A nanobody against a helical face of TsaB

A tryptophan sits at the end of a helix in our target, beside a phenylalanine and a stretch of mostly nonpolar side chains. The protein is TsaB, the dimerization subunit of the tRNA threonylcarbamoyltransferase complex, from a Poribacteria bacterium, and the binder is a 115-residue nanobody. All structures and binding outcomes here are computational estimates; none has been measured.

Target sequence: MRVVALDTSARMGGVALQDGDHLLIDATVEMERKHSERLLPTLAWAMETVGWCGASVGLVAVTHGPGAFTGVRAGVTVAKTLAFGWGVDVVAFSTMDAIAHGHRHARRPLHVLFDARKQQVYSARYTPSAGGGRLVRMGDIACCLPDEALRDHAPDTLYVGDGSEAYRHVIEAKGGEIADGPAGLCRPGHVAALAARHVSDAASALPEAHALAPLYVRRPEAEVRADGADGR

Starting nanobody: QVQLVESGGGLVQAGGSLRLSCAASGFSGDILMMAWYRQAPGKEREWVAAILVIDDDTKYADSVKGRFTISRDNAKNTVYLQMNSLKPEDTAVYYCYVVSDSEYWGQGTQVTVSA

Folding the sequences together gives this model.
Amino acid sequence: MRVVALDTSARMGGVALQDGDHLLIDATVEMERKHSERLLPTLAWAMETVGWCGASVGLVAVTHGPGAFTGVRAGVTVAKTLAFGWGVDVVAFSTMDAIAHGHRHARRPLHVLFDARKQQVYSARYTPSAGGGRLVRMGDIACCLPDEALRDHAPDTLYVGDGSEAYRHVIEAKGGEIADGPAGLCRPGHVAALAARHVSDAASALPEAHALAPLYVRRPEAEVRADGADGR
Amino acid sequence: QVQLVESGGGLVQAGGSLRLSCAASGFSGDILMMAWYRQAPGKEREWVAAILVIDDDTKYADSVKGRFTISRDNAKNTVYLQMNSLKPEDTAVYYCYVVSDSEYWGQGTQVTVSA
């Protein structure tokens, strides 16, 4: 099955093209307030490069958040529109689960921190599965203050995501290690890999394309009022 | 400000042809898809045809396949619906529909097909 995977949840984003277990393209570009301008040209280039047409695509996959509000909305809109026009299903994954998939072979706890603006982070913790090769998310994704996210620091935790860059010195003072640079990114290739696994799982259900919406991690109303006008 | 300007509707005898057009302007983001919907009196609005901007891939409702053709002119941001072999059941208000940063609807143009 040919998968078109999209991610526009952060400053870096892009597209991946995967055929079964074969990743053909994993293209990450800086989007930064240009998600709607850069996503479609990047996809057009990718499909032309591998000789795909819309009729040959079997599934569209996208991150639906958490992340930059306008970026996530742009990605979800493109995914829904392509799924409708090509006559294929759409599947969505959390940004956090996609980042964690890149670290799926870790033998230590993983903590994903993503900048939620207004001095907050999206936070998710993961632990290695008993069989290995997978990280299991411990509870729901939270939106909270950095001090709250770091309160339960476990020894040997690996930190990833752009929120971990912002609080690097605090994390390192607690003995945490940060996965630097590209290792901390949400990669479109990981979204494609999650989608390919989802399809191979015969019990999987795909949501209807019109029901797909951005993942909103709600905050207490007082904290929402402190958030600025721009949903970046 | 986004504007969708439809034209080409009118009265035609069964078996005749019409060409609808919709000029789109004022968009701040890229257009993703252009489409036509229609609504007959007392019925729900139904999708007729769509064209994706990325690859010009087209899709048609079963009721119009082989009779209607959607196309676009990228230089003019205009979508067309060539309607051939018209039937009385094609009588409806036809709406232009455009997806970009949001969904946008035209005002509609009346198509009437007489027996």

Numbering is sequential along each chain, with no antibody scheme. That tryptophan is the target's Trp86, which initially hydrogen-bonds to the binder's Asp55 in CDR2. Nearby, the binder's Leu52 lies against the same helix, its Ile54 reaches a neighboring one, and its framework Trp47 meets the target's Phe84. Each step mutates the binder and is compared with the template, the best design so far.

We begin with leucine 32 to asparagine, isoleucine 54 to proline and lysine 59 to phenylalanine, together computed to be strongly unfavorable. Leu32 had covered the target's Leu40, Val78 and Thr81, Ile54 its Leu43 and Ala44, and Lys59 had hydrogen-bonded to its Phe84 backbone. The variant cannot be placed reliably, so no single loss can be blamed.

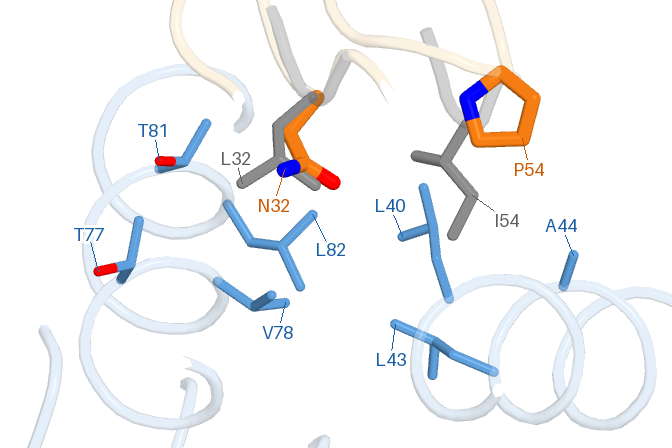
Leucine 32 to asparagine and isoleucine 54 to proline, overlaid on the earlier pose near Leu40, Leu43 and Val78, with old side chains gray, new ones orange and target residues blue. The close-ups each come from a single predicted structure, whose polar contacts are dashed; only those that persist from model to model count as bonds in the text.

Methionine 33 to leucine, isoleucine 54 to phenylalanine and serine 102 to aspartate are predicted to stabilize the complex, giving a new template. Leu33 keeps the methionine's contacts with the target's Thr81 and Phe84, and Asp102 finds no steady partner. Phe54 adds the target's Leu40, Met47, Leu82 and Trp86 to Leu43 and Ala44, although the binder's Leu32 loses Leu40. A ring bridging both helices is the likeliest source of the gain, but this step does not isolate it.

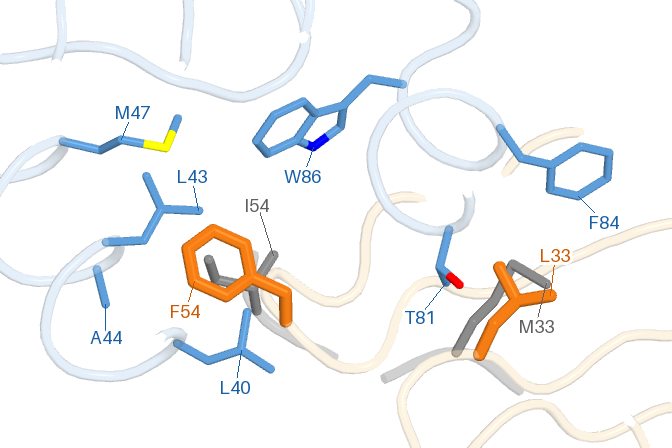
Isoleucine 54 to phenylalanine and methionine 33 to leucine, with Leu40, Met47, Phe84 and Trp86.

With leucine 32 to arginine, phenylalanine 54 to leucine and aspartate 57 to serine, the nanobody is predicted to bind far more weakly. Arg32 hydrogen-bonds to the target's Ser36 but gives up Thr77 and Thr81, while Leu54 lets go of Leu40, Met47 and Leu82. Position 57 only grazes the target either way. The new hydrogen bond seems poor payment for the lost packing.

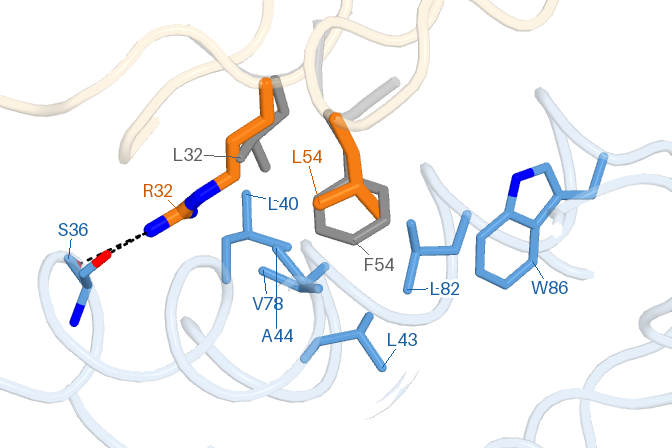
Phenylalanine 54 to leucine and leucine 32 to arginine, with Ser36, Leu40, Val78 and Trp86.

Phenylalanine 54 to isoleucine, on its own, is inferior by the score. The side chain retreats to the target's Leu43 and Ala44. The binder's Leu32 regains Leu40 and its Asp102 forms a salt bridge with the target's Arg73, but these do not compensate. This reversion shows that the phenylalanine itself contributes.

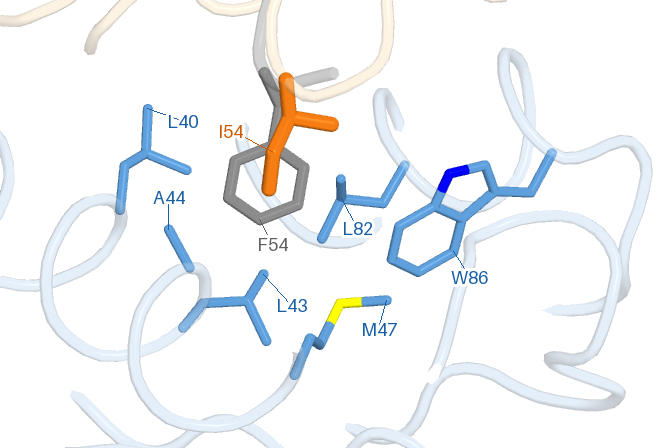
Phenylalanine 54 to isoleucine, with Leu40, Leu43, Ala44 and Met47.

Next, phenylalanine 54 to glutamine is predicted to destabilize the complex severely. Glutamine merely brushes the target's Ala44, and the nanobody shifts: its Val99 reaches Thr81, but Leu32 loses Thr77 and Leu52 loses Thr81 and Leu82. A polar amide presumably cannot hold this greasy patch, and the neighbors slip with it.

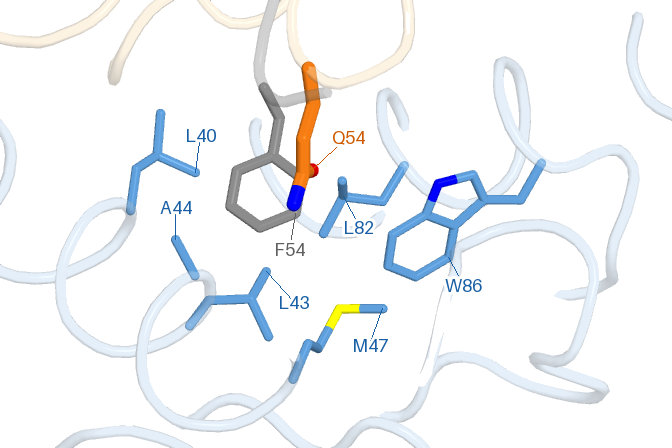
Phenylalanine 54 to glutamine, with Leu43, Ala44, Leu82 and Trp86.

Aspartate 30 to proline, in CDR1, is computed to be favorable and is carried forward. The aspartate hardly reached the target's Ser36, whereas proline rests against it. The binder's Tyr37 also picks up the target's Tyr216, while Lys59 loses its hydrogen bond. Proline may stiffen the loop, and it removes a negative charge near the target's Glu37.

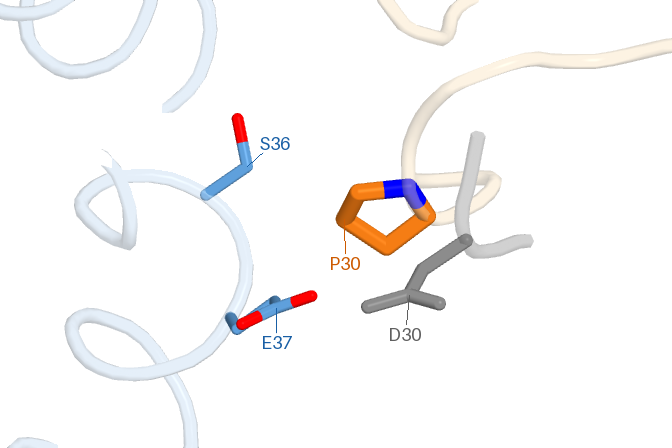
Aspartate 30 to proline, beside Ser36 and Glu37.

Leucine 33 to methionine leaves the score essentially unchanged, so the template keeps leucine. Both side chains lie against the target's Thr81 and Phe84, and the return of the Lys59 hydrogen bond brings no clear benefit. Either nonpolar residue appears to serve.

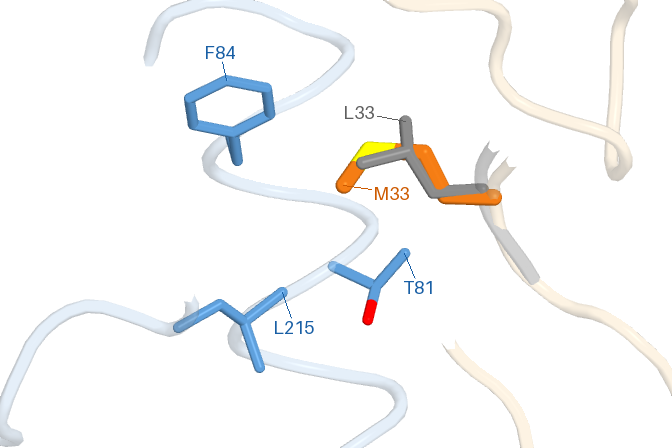
Leucine 33 to methionine, with Thr81, Phe84 and Leu215.

Aspartate 57 to serine, now alone, is superior by the score and joins the template. Like the aspartate, serine only skims the target's Gly85 and Trp86. The binder's Lys59 regains its bond to the Phe84 backbone, but that also happened without benefit in the previous step, so the contacts do not really explain the gain. This mutation was probably not the trouble in the earlier triple.

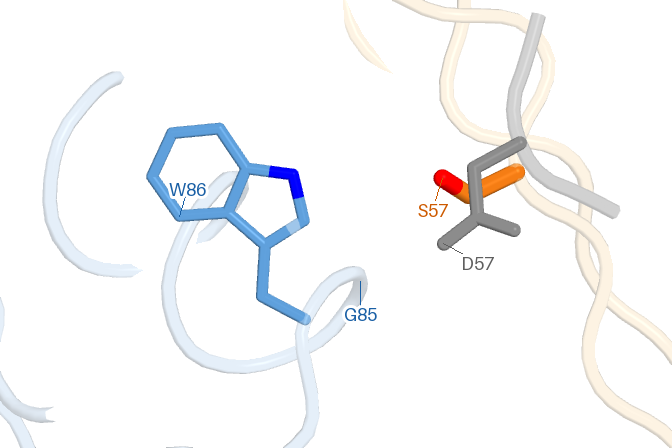
Aspartate 57 to serine, beside Gly85 and Trp86.

Combining alanine 50 to valine, leucine 52 to lysine and phenylalanine 54 to methionine is computed to be highly unfavorable, and no trustworthy complex emerges. Ala50 had touched the target's Phe84, Leu52 had covered Thr81, Leu82, Gly85 and Trp86, and Phe54 had spanned the helices. Burying a lysine is a plausible culprit, though the ring is lost too.

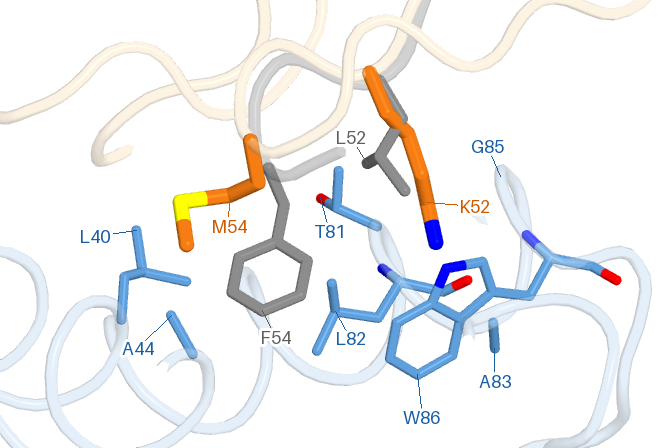
Phenylalanine 54 to methionine and leucine 52 to lysine, overlaid on the earlier pose near Leu40, Leu82 and Trp86.

Aspartate 101 to glutamate, in CDR3, makes no appreciable difference to predicted binding and is not kept. This residue hydrogen-bonds to the target's Arg73 through its own backbone, which a longer side chain leaves intact.

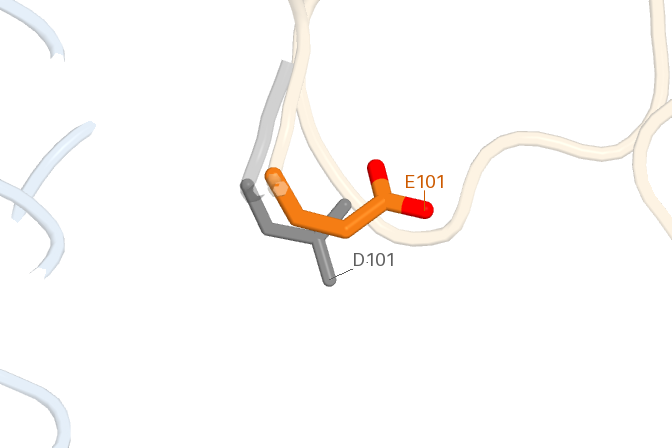
Aspartate 101 to glutamate, with no target residue near enough to draw.

Proline 30 to leucine, alanine 50 to methionine and phenylalanine 54 to leucine are together predicted to destabilize the complex. Pro30 had by now settled against the target's Ser36, Glu37 and Leu40, and leucine keeps only Glu37. Leu54 misses Met47 and Leu82. Met50 adds Gly85 to its Phe84 contact, while the binder's Lys59 loses both, perhaps crowded out. Any of these changes could contribute.

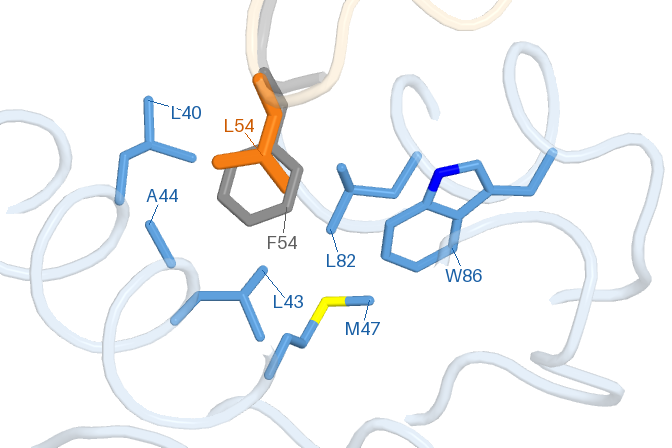
Phenylalanine 54 to leucine, with Leu40, Met47, Leu82 and Trp86.

For glutamate 103 to phenylalanine, the score is about level and the template stands. Glutamate had leaned on the target's Leu215, while the ring finds no lasting contact, which suggests that this peripheral interaction matters little.

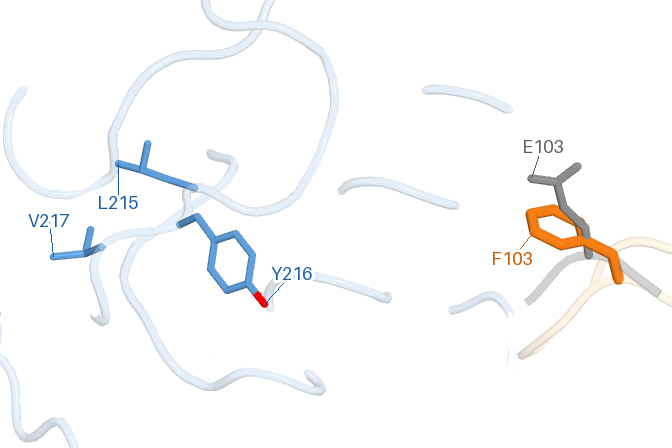
Glutamate 103 to phenylalanine, near Leu215, Tyr216 and Val217.

Serine 28 to threonine, leucine 32 to tyrosine and tyrosine 97 to methionine are computed to be neutral as a set and are not adopted. Position 28 stays clear of the target, and Tyr32 covers the same Leu40, Thr77, Val78 and Thr81 as leucine did. Met97 sits more closely against the target's Tyr216, whose backbone gains a hydrogen bond from the binder's Tyr37. Position 32 seems to have room for a ring, at least in this company.

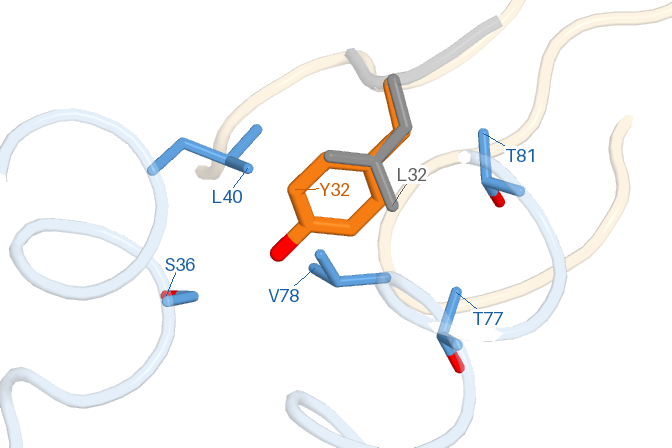
Leucine 32 to tyrosine, with Leu40, Thr77, Val78 and Thr81.

The variant with proline 30 to tryptophan, leucine 52 to lysine and aspartate 102 to glutamate is predicted to bind much more weakly, and its placement is uncertain. The mutations affect the proline's seat by the target's Ser36, the leucine's nonpolar contacts and the salt bridge that Asp102 makes with Arg73 in the template. Both variants with Lys52 have lost a definable pose, which casts suspicion on it without isolating it.

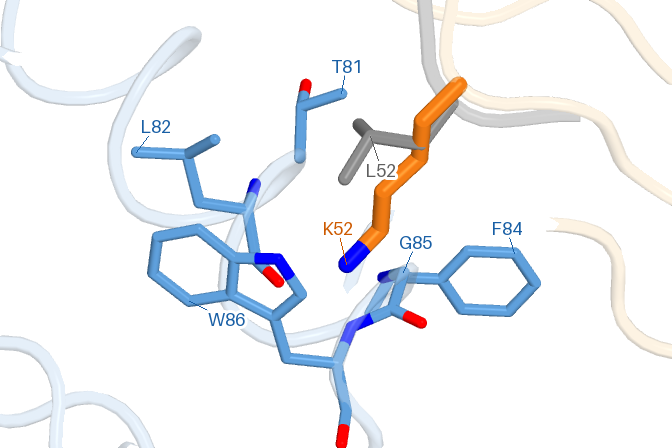
Leucine 52 to lysine, overlaid on the earlier pose near Thr81, Leu82 and Trp86.

Aspartate 55 to methionine is far inferior by the score. Methionine trades the hydrogen bond with the target's Trp86 for nonpolar contact with Leu82, Gly85 and Trp86, and the binder's Leu52 loses Thr81, Leu82 and Trp86. It apparently both removes a polar anchor and displaces a well-seated neighbor, so extra hydrophobicity is not always a gain here.

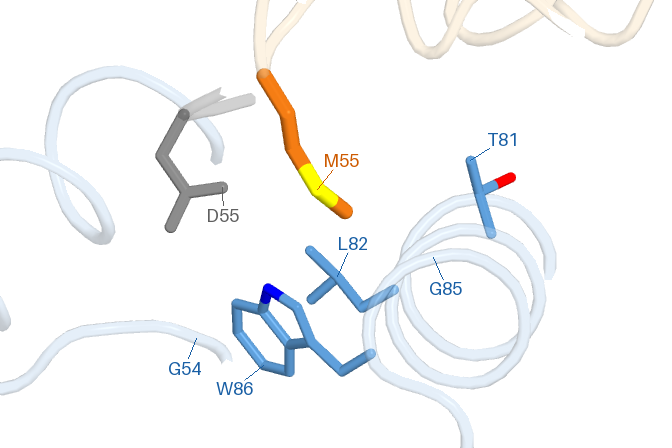
Aspartate 55 to methionine, with Leu82, Gly85 and Trp86.

The best design is therefore the template from the eighth step, carrying Pro30, Leu33, Phe54, Ser57 and Asp102. It has a confidently modelled interface and is predicted to bind far more tightly than the starting nanobody.

Final nanobody: QVQLVESGGGLVQAGGSLRLSCAASGFSGPILLMAWYRQAPGKEREWVAAILVFDDSTKYADSVKGRFTISRDNAKNTVYLQMNSLKPEDTAVYYCYVVSDDEYWGQGTQVTVSA

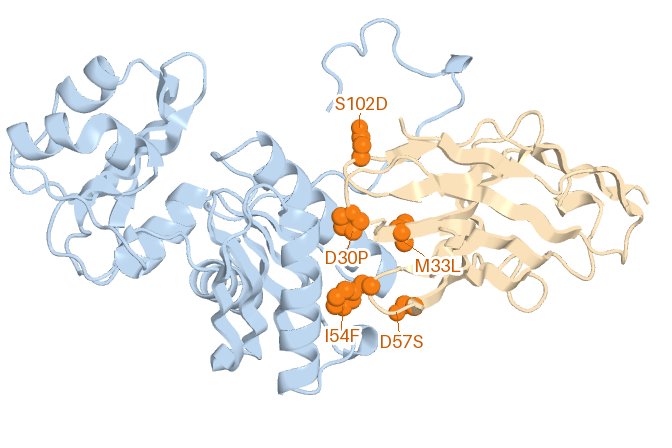
The final complex, with the target pale blue, the binder pale orange and side chains that differ from the start as orange spheres.

The predictions favor a nonpolar core with a polar anchor beside it. At binder position 54 they prefer phenylalanine, reaching from the target's Leu40 and Met47 across to Leu82 and Trp86. Around it belong leucine at 52, leucine or perhaps tyrosine at 32, and leucine or methionine at 33, with Trp47 and Ala50 against the target's Phe84. Aspartate at 55 supplies the hydrogen bond to Trp86, and the rim does better with proline at 30 and serine at 57 than with aspartates. The binder's Lys59 and Asp102 make polar contacts whose individual worth is unsettled, while 101 and 103 tolerate the changes tried. The things to avoid are a smaller or polar side chain at 54, a hydrophobic replacement for Asp55 and, on the less certain evidence of combined mutations, charged or strongly polar residues at 32 and 52.